The target is succinoglycan biosynthesis protein Ex from Rhodovulum, or possibly one domain of it.

Target sequence: MSRRLPRRILIAAFLAAALAEPAAAMQTQISGSVRLRDGDTPVVGGVPVRLSGLTCDERGSQMGDRATARLWDIIGRQHLTCVLNGETTYDRQVGRCYLPDGRDIAEILISEGYCGRCARYDPQRTYVKAQRHAGRYRGAMPGYCRPR

Starting binder sequence: MDPAEAMERLQRLIQSGEIESVEDFRRFFEEHPELDYVIVRKRKPGVSSSDSENPDDYDYFVYHRGVLRPFFDYESFKRYMEENR

A model of the two together, with the target as the first chain:
């Protein structure tokens, strides 16, 4: 019996990320095991990554705690691959992180309504469809994150 | 040095042009054993930053578990990544 390829993780995460990212002079990626630090900040291979294009309510709020718990459930014990855009904010790199199956974790959170798209930091409109799928974000949306 | 500092240093040295050749990358990663799996996509010398949407306008450097592998075209990089899960 010929089976489809298993749904196991492919190397597609980098290839998908490379195709989806804007044409920058330099792009770096890091892969590794994951630890959560401050709510929705994954630490991948020892590197804290702020997810670009996404805004979540703060930890300590009901919505923020749900978002944090969902992020942990999405990741589980999997490794992440993060595409870093070269920006830093305090001690965090800025980037997008992918599951081994290629899914963008910020996209999942936005499409499920746990977090909102932050237009200020999504100039490539990567998360517009995910936000439309989820409907209006019902948490606290910072003014700089609203679409112009 | 922790991995976060090493990644920031890598990015700065690439941006300043201090890391450019395969030997520059090899030397960097030898100094930073705390990094395990890093991929760099870097625009080829002489390619305009405003026009580069072609994957072949970039060089690709894969550093994994102590081995640096440079790729100077997208197809060879893509094939390597697909074959070496």
């Amino acid at each position: 019996m010929s089976r489809r390829l298993p749904r196991r993780i492919l190397i597609a995460a980098f290839l998908a990320a490379a195709l989806a990212e804007p044409a920058a002079a330099m792009q770096t990626q890091i892969s590794g095991s994951v630890r959560l630090r401050d709510g929705d900040t994954p630490v991948v291979g020892g590197v804290p990554v702020r997810l670009s294009g996404l805004t979540c309510d703060e930890r300590g709020s009901q919505m923020g705690d749900r978002a944090t718990a969902r992020l942990w459930d999405i990741i589980g014990r999997q490794h992440l691959t993060c595409v870093l855009n070269g920006e830093t904010t305090y001690d965090r790199q800025v980037g997008r992180c992918y599951l081994p199956d290629g899914r963008d974790i910020a996209e999942i959170l936005i499409s499920e309504g746990y977090c909102g798209r932050c237009a200020r930091y999504d100039p490539q409109r990567t998360y517009v469809k995910a936000q439309r799928h989820a409907g209006r974000y019902r948490g606290a949306m910072p003014g700089y994150c609203r679409p112009r | 040095m922790d991995p976060a500092e090493a990644m920031e240093r890598l990015q700065r040295l690439i941006q300043s042009g201090e890391i450019e050749s395969v030997e520059d990358f090899r030397r960097f990663f030898e100094e930073h054993p705390e990094l395990d799996y890093v991929i760099v996509r870097k625009r080829k010398p002489g390619v305009s930053s405003s026009d580069s949407e072609n994957p072949d306008d970039y060089d690709y450097f894969v550093y994994h578990r102590g081995v640096l592998r440079p790729f100077f075209d997208y197809e060879s990089f893509k094939r390597y990544m697909e074959e070496n899960r």

All structures and effects on binding described here are computed predictions, not measurements.

Is the S50→A candidate predicted to bind worse than its parent, the best design so far? No, they are comparable. The binder's loop residue S50 has no lasting contact with the target, and alanine only grazes target A23. The hydroxyl seems to matter little, and the starting design remains the parent.

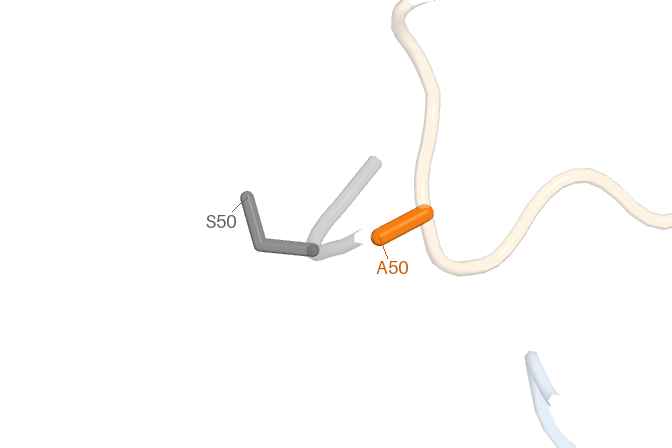
S50→A is shown with the old side chain gray and the new one orange, while target residues, blue in other close-ups, are too distant to draw. Each close-up shows one of several predicted models, with close polar atoms joined by dashes; the text counts only contacts that most of the models share.

Does the E20→R candidate bind less well than the parent in the prediction? Yes, far less well. E20 sits in a binder loop without a regular target partner, yet with arginine the binder cannot be placed reliably. Direct contacts do not explain the cost of this charge reversal, and the mutation is dropped.

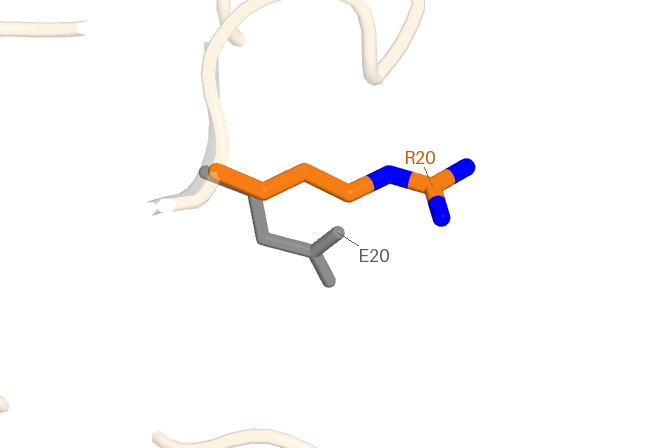
E20→R is laid onto the parent's pose, with no target residue near enough to draw.

What is the expected outcome of K42→I + Y58→F? Probably much weaker binding. In the parent, K42 on the first strand brushes target A25, and Y58 on the second hydrogen-bonds to the backbone of target A24. The candidate has no dependable pose. Phenylalanine lacks the hydroxyl that presumably makes that bond, but either mutation could be responsible, and neither is kept.

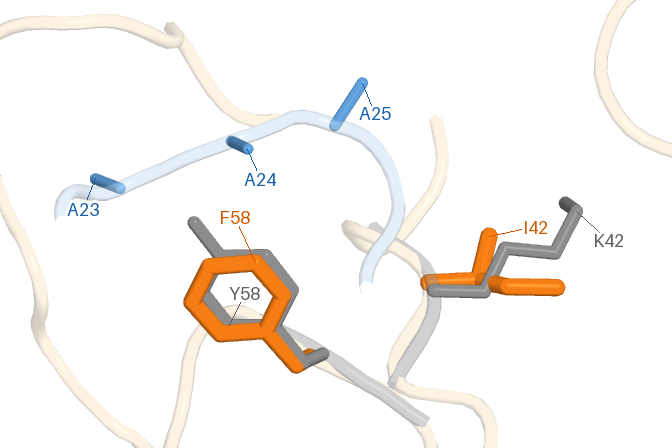
K42→I + Y58→F is laid onto the parent's pose beside target A23, A24 and A25.

Is F25→L predicted to be worse at binding than the parent? No, it is better. F25, in the binder's second helix, makes no consistent target contact, whereas leucine rests against target M26. The smaller, more flexible hydrophobic side chain may fit the methionine more easily.

The pose also shifts. Binder A4 meets target P48, binder M7 trades target T28 for L84 and Q93, and binder Q11 and Q15 stop packing against target M26. This candidate becomes the parent.

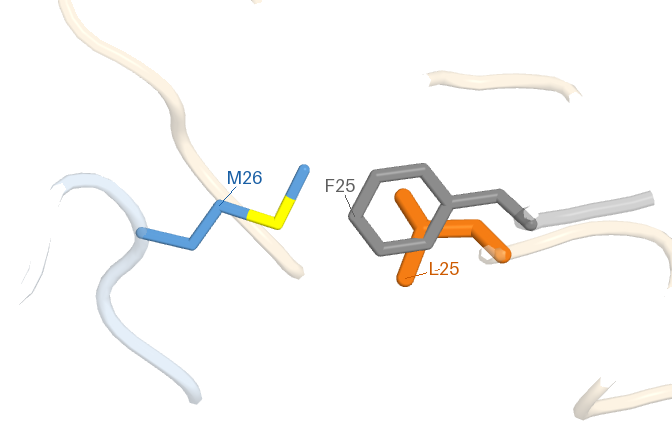
F25→L is shown with target M26.

Does D36→L + R41→L bind less well than the parent, as modelled? Yes, far less well. The binder's loop position 36 loses its light touch on target I30 and S31. Strand position 41 keeps its backbone hydrogen bond with target Q27, but leucine cannot make arginine's additional bond to that residue and leans on target Q29 instead. The pose shifts, separating binder A4 from target P48 and binder V38 from target I30. Both mutations are discarded, their separate effects unknown.

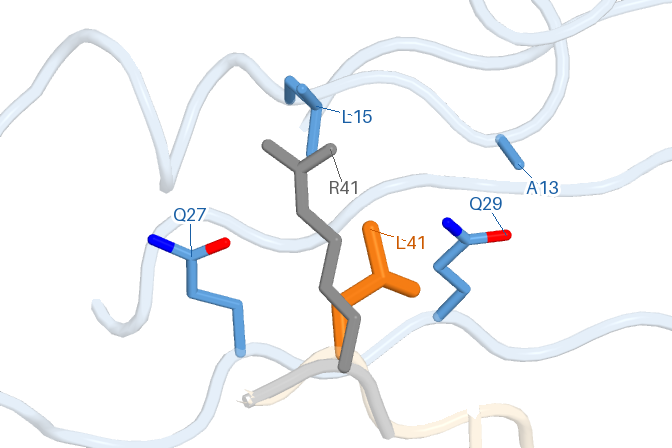
R41→L is shown near target A13, L15, Q27 and Q29, with the parent laid onto the new pose.

What is expected of M7→I + Q11→E? Probably greatly diminished binding. In the parent's first helix, M7 nestles among target I30, V47, L84 and Q93, while Q11 hydrogen-bonds to target T28 and Q93. The candidate yields no trustworthy arrangement. Branched isoleucine may lack methionine's reach, and glutamate cannot donate hydrogen bonds as glutamine does, so either could do the damage. The parent stays.

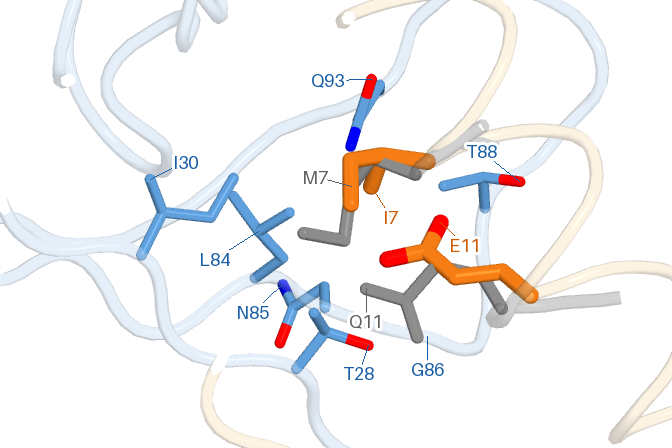
M7→I + Q11→E is shown with target residues including T28, I30, L84 and Q93.

Is Y37→F + I39→V a poorer predicted binder than the parent? Yes, it is worse. Both binder strand positions keep their backbone bonds and packing, 37 with target S31 and 39 with target Q29. Binder V39 and R41 also pick up target F14, and binder E53 reaches target A18. These added contacts do not account for the decline, and the pair is left behind.

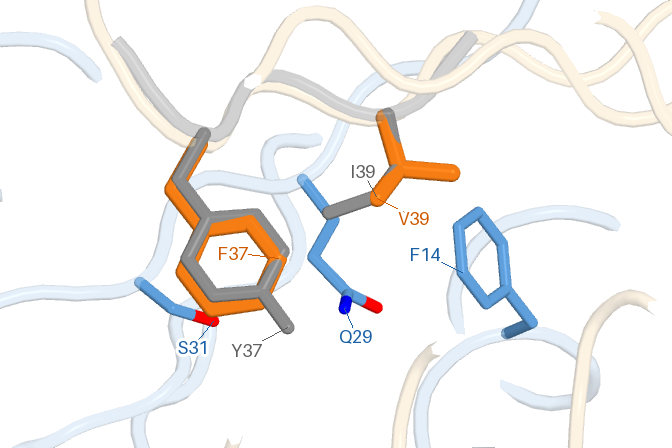
Y37→F + I39→V is shown with target F14, Q29 and S31, the parent laid onto the new pose.

Does S50→A weaken predicted binding now that the parent carries L25? No, the candidate does about as well. Neither serine nor alanine holds a target contact from this loop. Binder R43 gains a backbone hydrogen bond with target A25, without evident benefit, so the parent is unchanged.

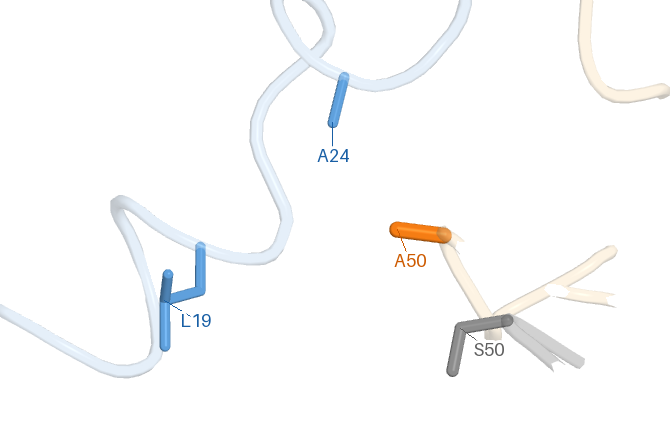
S50→A is shown with target L19 and A24.

What is the expected result of E20→I + D36→A? Probably a large loss of binding. Binder position 20 skims target M26 both before and after. Alanine at 36 gives up the faint contacts with target I30 and S31, and binder V38 comes off I30. Removing either loop charge might unsettle the binder's local shape. Neither mutation goes forward.

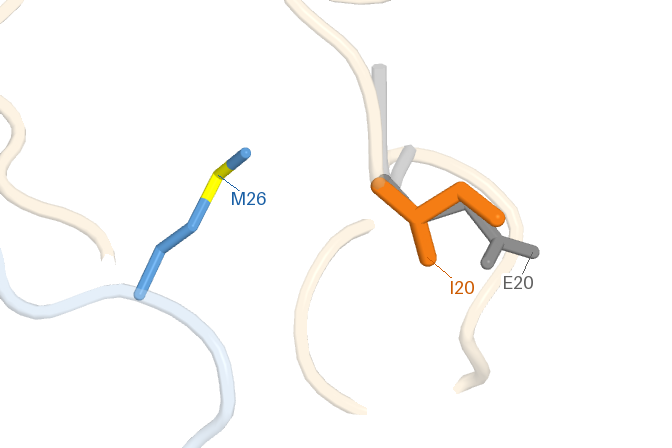
E20→I is shown with target M26, the parent laid onto the new pose.

Is D36→V alone predicted to bind worse than the parent? Yes, far worse, and it is rejected. Binder D36 only just reaches target I30 and S31, but with valine the placement of the whole binder becomes uncertain. Leucine and alanine here also belong to candidates that fare badly, which suggests that aspartate helps shape the loop leading into the first strand.

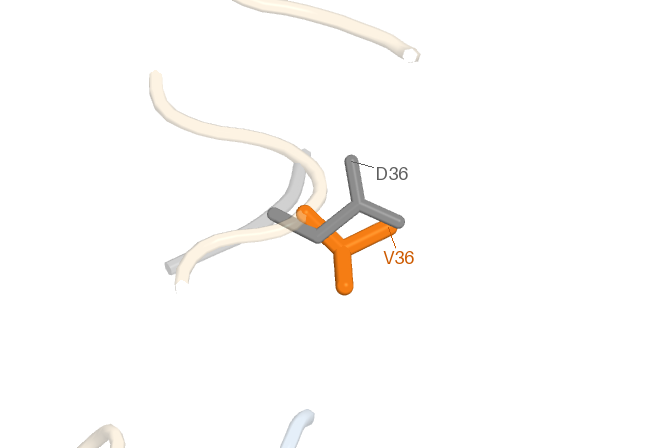
D36→V is shown with no target residue close enough to draw.

Does V40→E bind less well than the parent in the computation? Yes, much less well. V40, on the binder's first strand, lies against target M26, and the glutamate candidate finds no convincing pose. A charge probably suits this hydrophobic contact poorly, so valine stays.

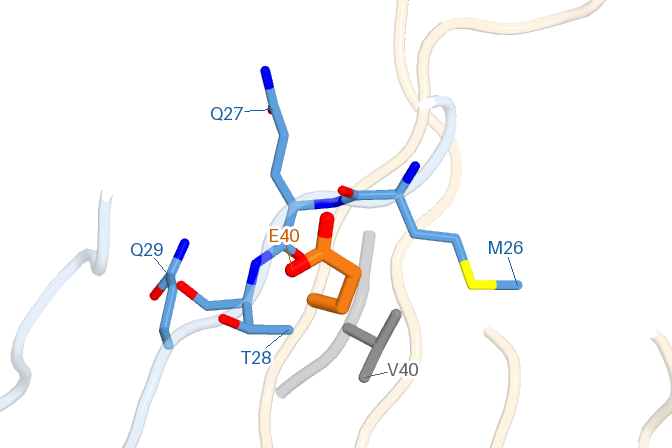
V40→E is laid onto the parent's pose beside target M26, Q27, T28 and Q29.

What is the expected outcome of E8→D + R85→V? Probably diminished binding. The binder's helix position 8 remains in marginal contact with target T88 and Q93, while its terminal residue 85 loses a slight touch on target H79 and P100. Binder M7 also leaves target L84, although binder R43 gains a backbone bond with target A25. The lost contacts may matter, but neither mutation can be singled out, and both are dropped.

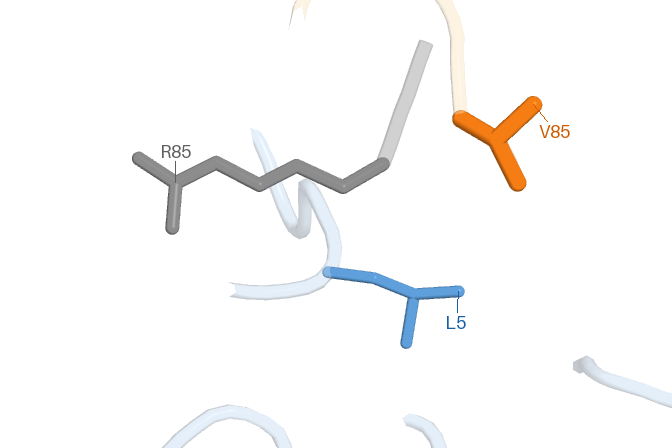
R85→V is shown with target L5, the parent laid onto the new pose.

Is R43→P worse than the parent in modelled binding? No, it is better. At the end of the binder's first strand, arginine hardly meets target A25, whereas proline sits against target A24. Binder L10 gains contact with target T28, while binder A4 leaves target P48 and binder R41 loses its side-chain bond to target Q27. Proline's compact ring may suit the small alanine and stiffen the strand's end. This candidate, carrying L25 and P43, is the new parent.

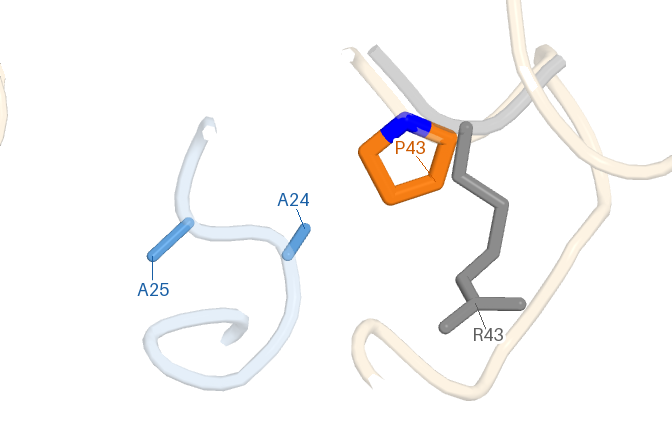
R43→P is shown with target A24 and A25.

Is L25→V expected to bind less well than the parent? Yes, far less well. Binder L25 presses against target M26, and with valine no reliable complex emerges. Since phenylalanine also does worse than leucine, fit seems to matter more than hydrophobicity alone. Valine may be too short, and it is less suited to a helix. Leucine is retained.

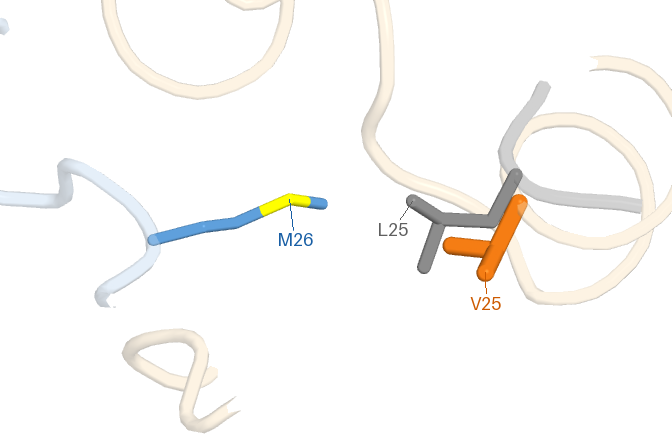
L25→V is laid onto the parent's pose beside target M26.

What is expected of R85→Y? Probably sharply reduced binding. In this parent, the binder's terminal R85 lies against target P100, while the tyrosine candidate has no well-defined placement. A rigid aromatic ring may be a poor substitute for a long, flexible, charged side chain, and arginine stays.

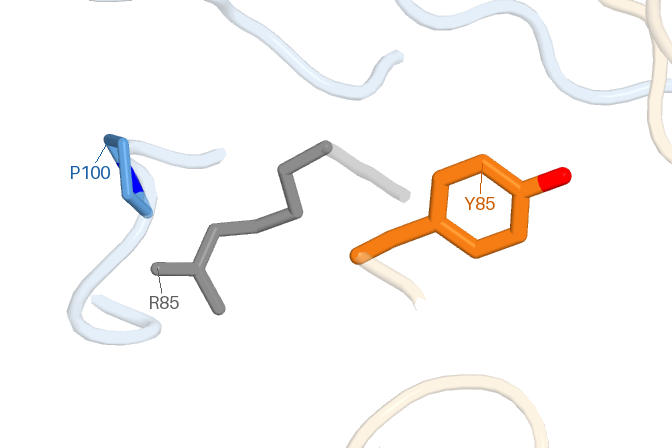
R85→Y is shown with target P100.

Is K42→Q predicted to bind worse than the parent? Yes, worse. Both side chains contact target M26 from the binder's first strand. Binder R41 and S50 gain hydrogen bonds to target Q27, while binder L10 loses target T28. Lysine's charge or longer hydrocarbon stem may help, though the contacts give no clear answer. The mutation is not kept.

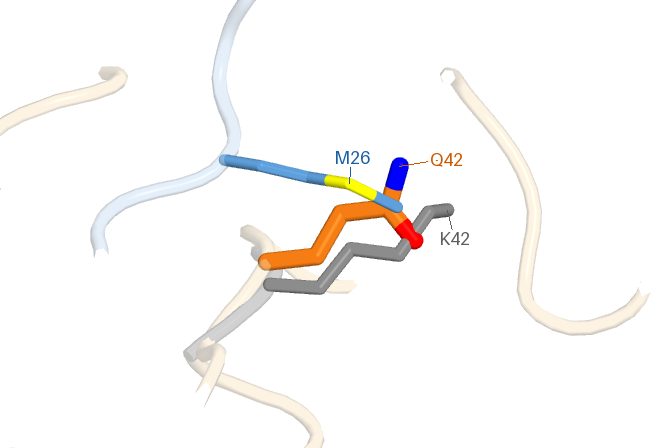
K42→Q is shown with target M26.

Does E8→R + S50→A bind less well than the parent in the prediction? No, it binds better. Binder E8 merely brushes target T88 and Q93, whereas arginine extends from the first helix to lie against target T88 and D91 and hydrogen-bond to the backbone of D91. Its length and positive charge plausibly suit this acidic loop. Meanwhile, binder position 50 goes from grazing target A25 to packing against it. S50→A alone is neutral on earlier parents, but neither mutation is tested separately on this one, so the gain belongs to the pair. Both are kept.

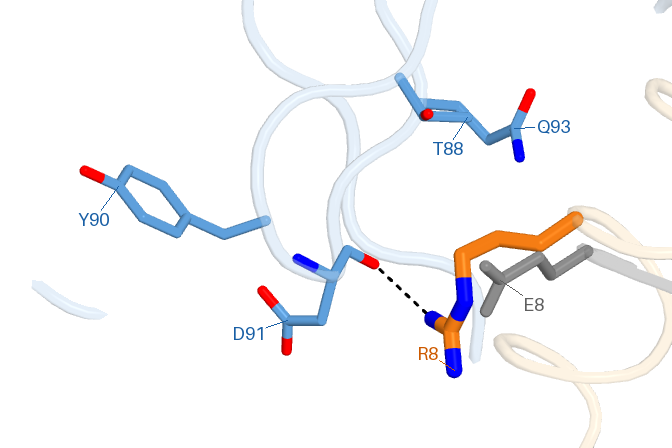
E8→R is shown with target T88, Y90, D91 and Q93.

The best design overall carries E8→R + F25→L + R43→P + S50→A. It is predicted to bind far better than the start, with a confidently modelled interface.

Final binder sequence: MDPAEAMRRLQRLIQSGEIESVEDLRRFFEEHPELDYVIVRKPKPGVSSADSENPDDYDYFVYHRGVLRPFFDYESFKRYMEENR

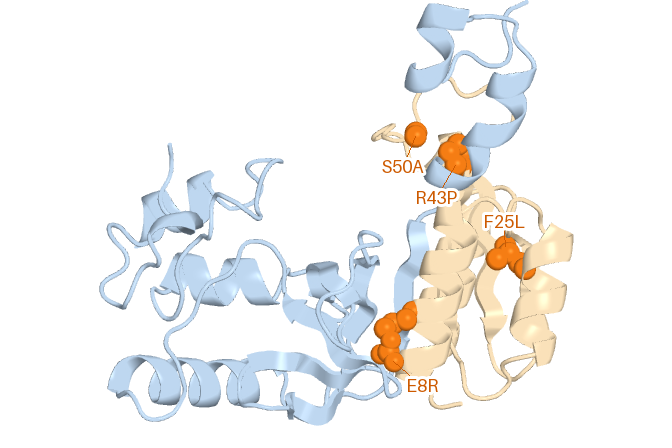
The final complex shows the target in pale blue, the binder in pale orange and the side chains that differ from the start as orange spheres.

For this target, the predictions favor a binder strand whose positions 37, 39 and 41 pair backbone to backbone with target S31, Q29 and Q27. They also favor a largely hydrophobic cradle for target M26, formed by binder I14, I19, L25, V40 and K42. Leucine does best of the residues tried at 25, and lysine beats glutamine at 42.

On the binder's first helix, the favored design has a flexible hydrophobic M7 against target V47, L84 and Q93, an amide at Q11 bonding to target T28 and Q93, and a long, positive R8 reaching target D91, although these positions are tested only in paired mutations. Elsewhere on the binder, it has proline at 43, a small A50 against target A25 and arginine at 85 against target P100.

The predictions disfavor a negative charge at binder position 40, a positive one at 20 and a hydrophobic replacement for D36. Binder E20 and D36 hardly touch the target, so a lack of contacts does not make a position safe to mutate.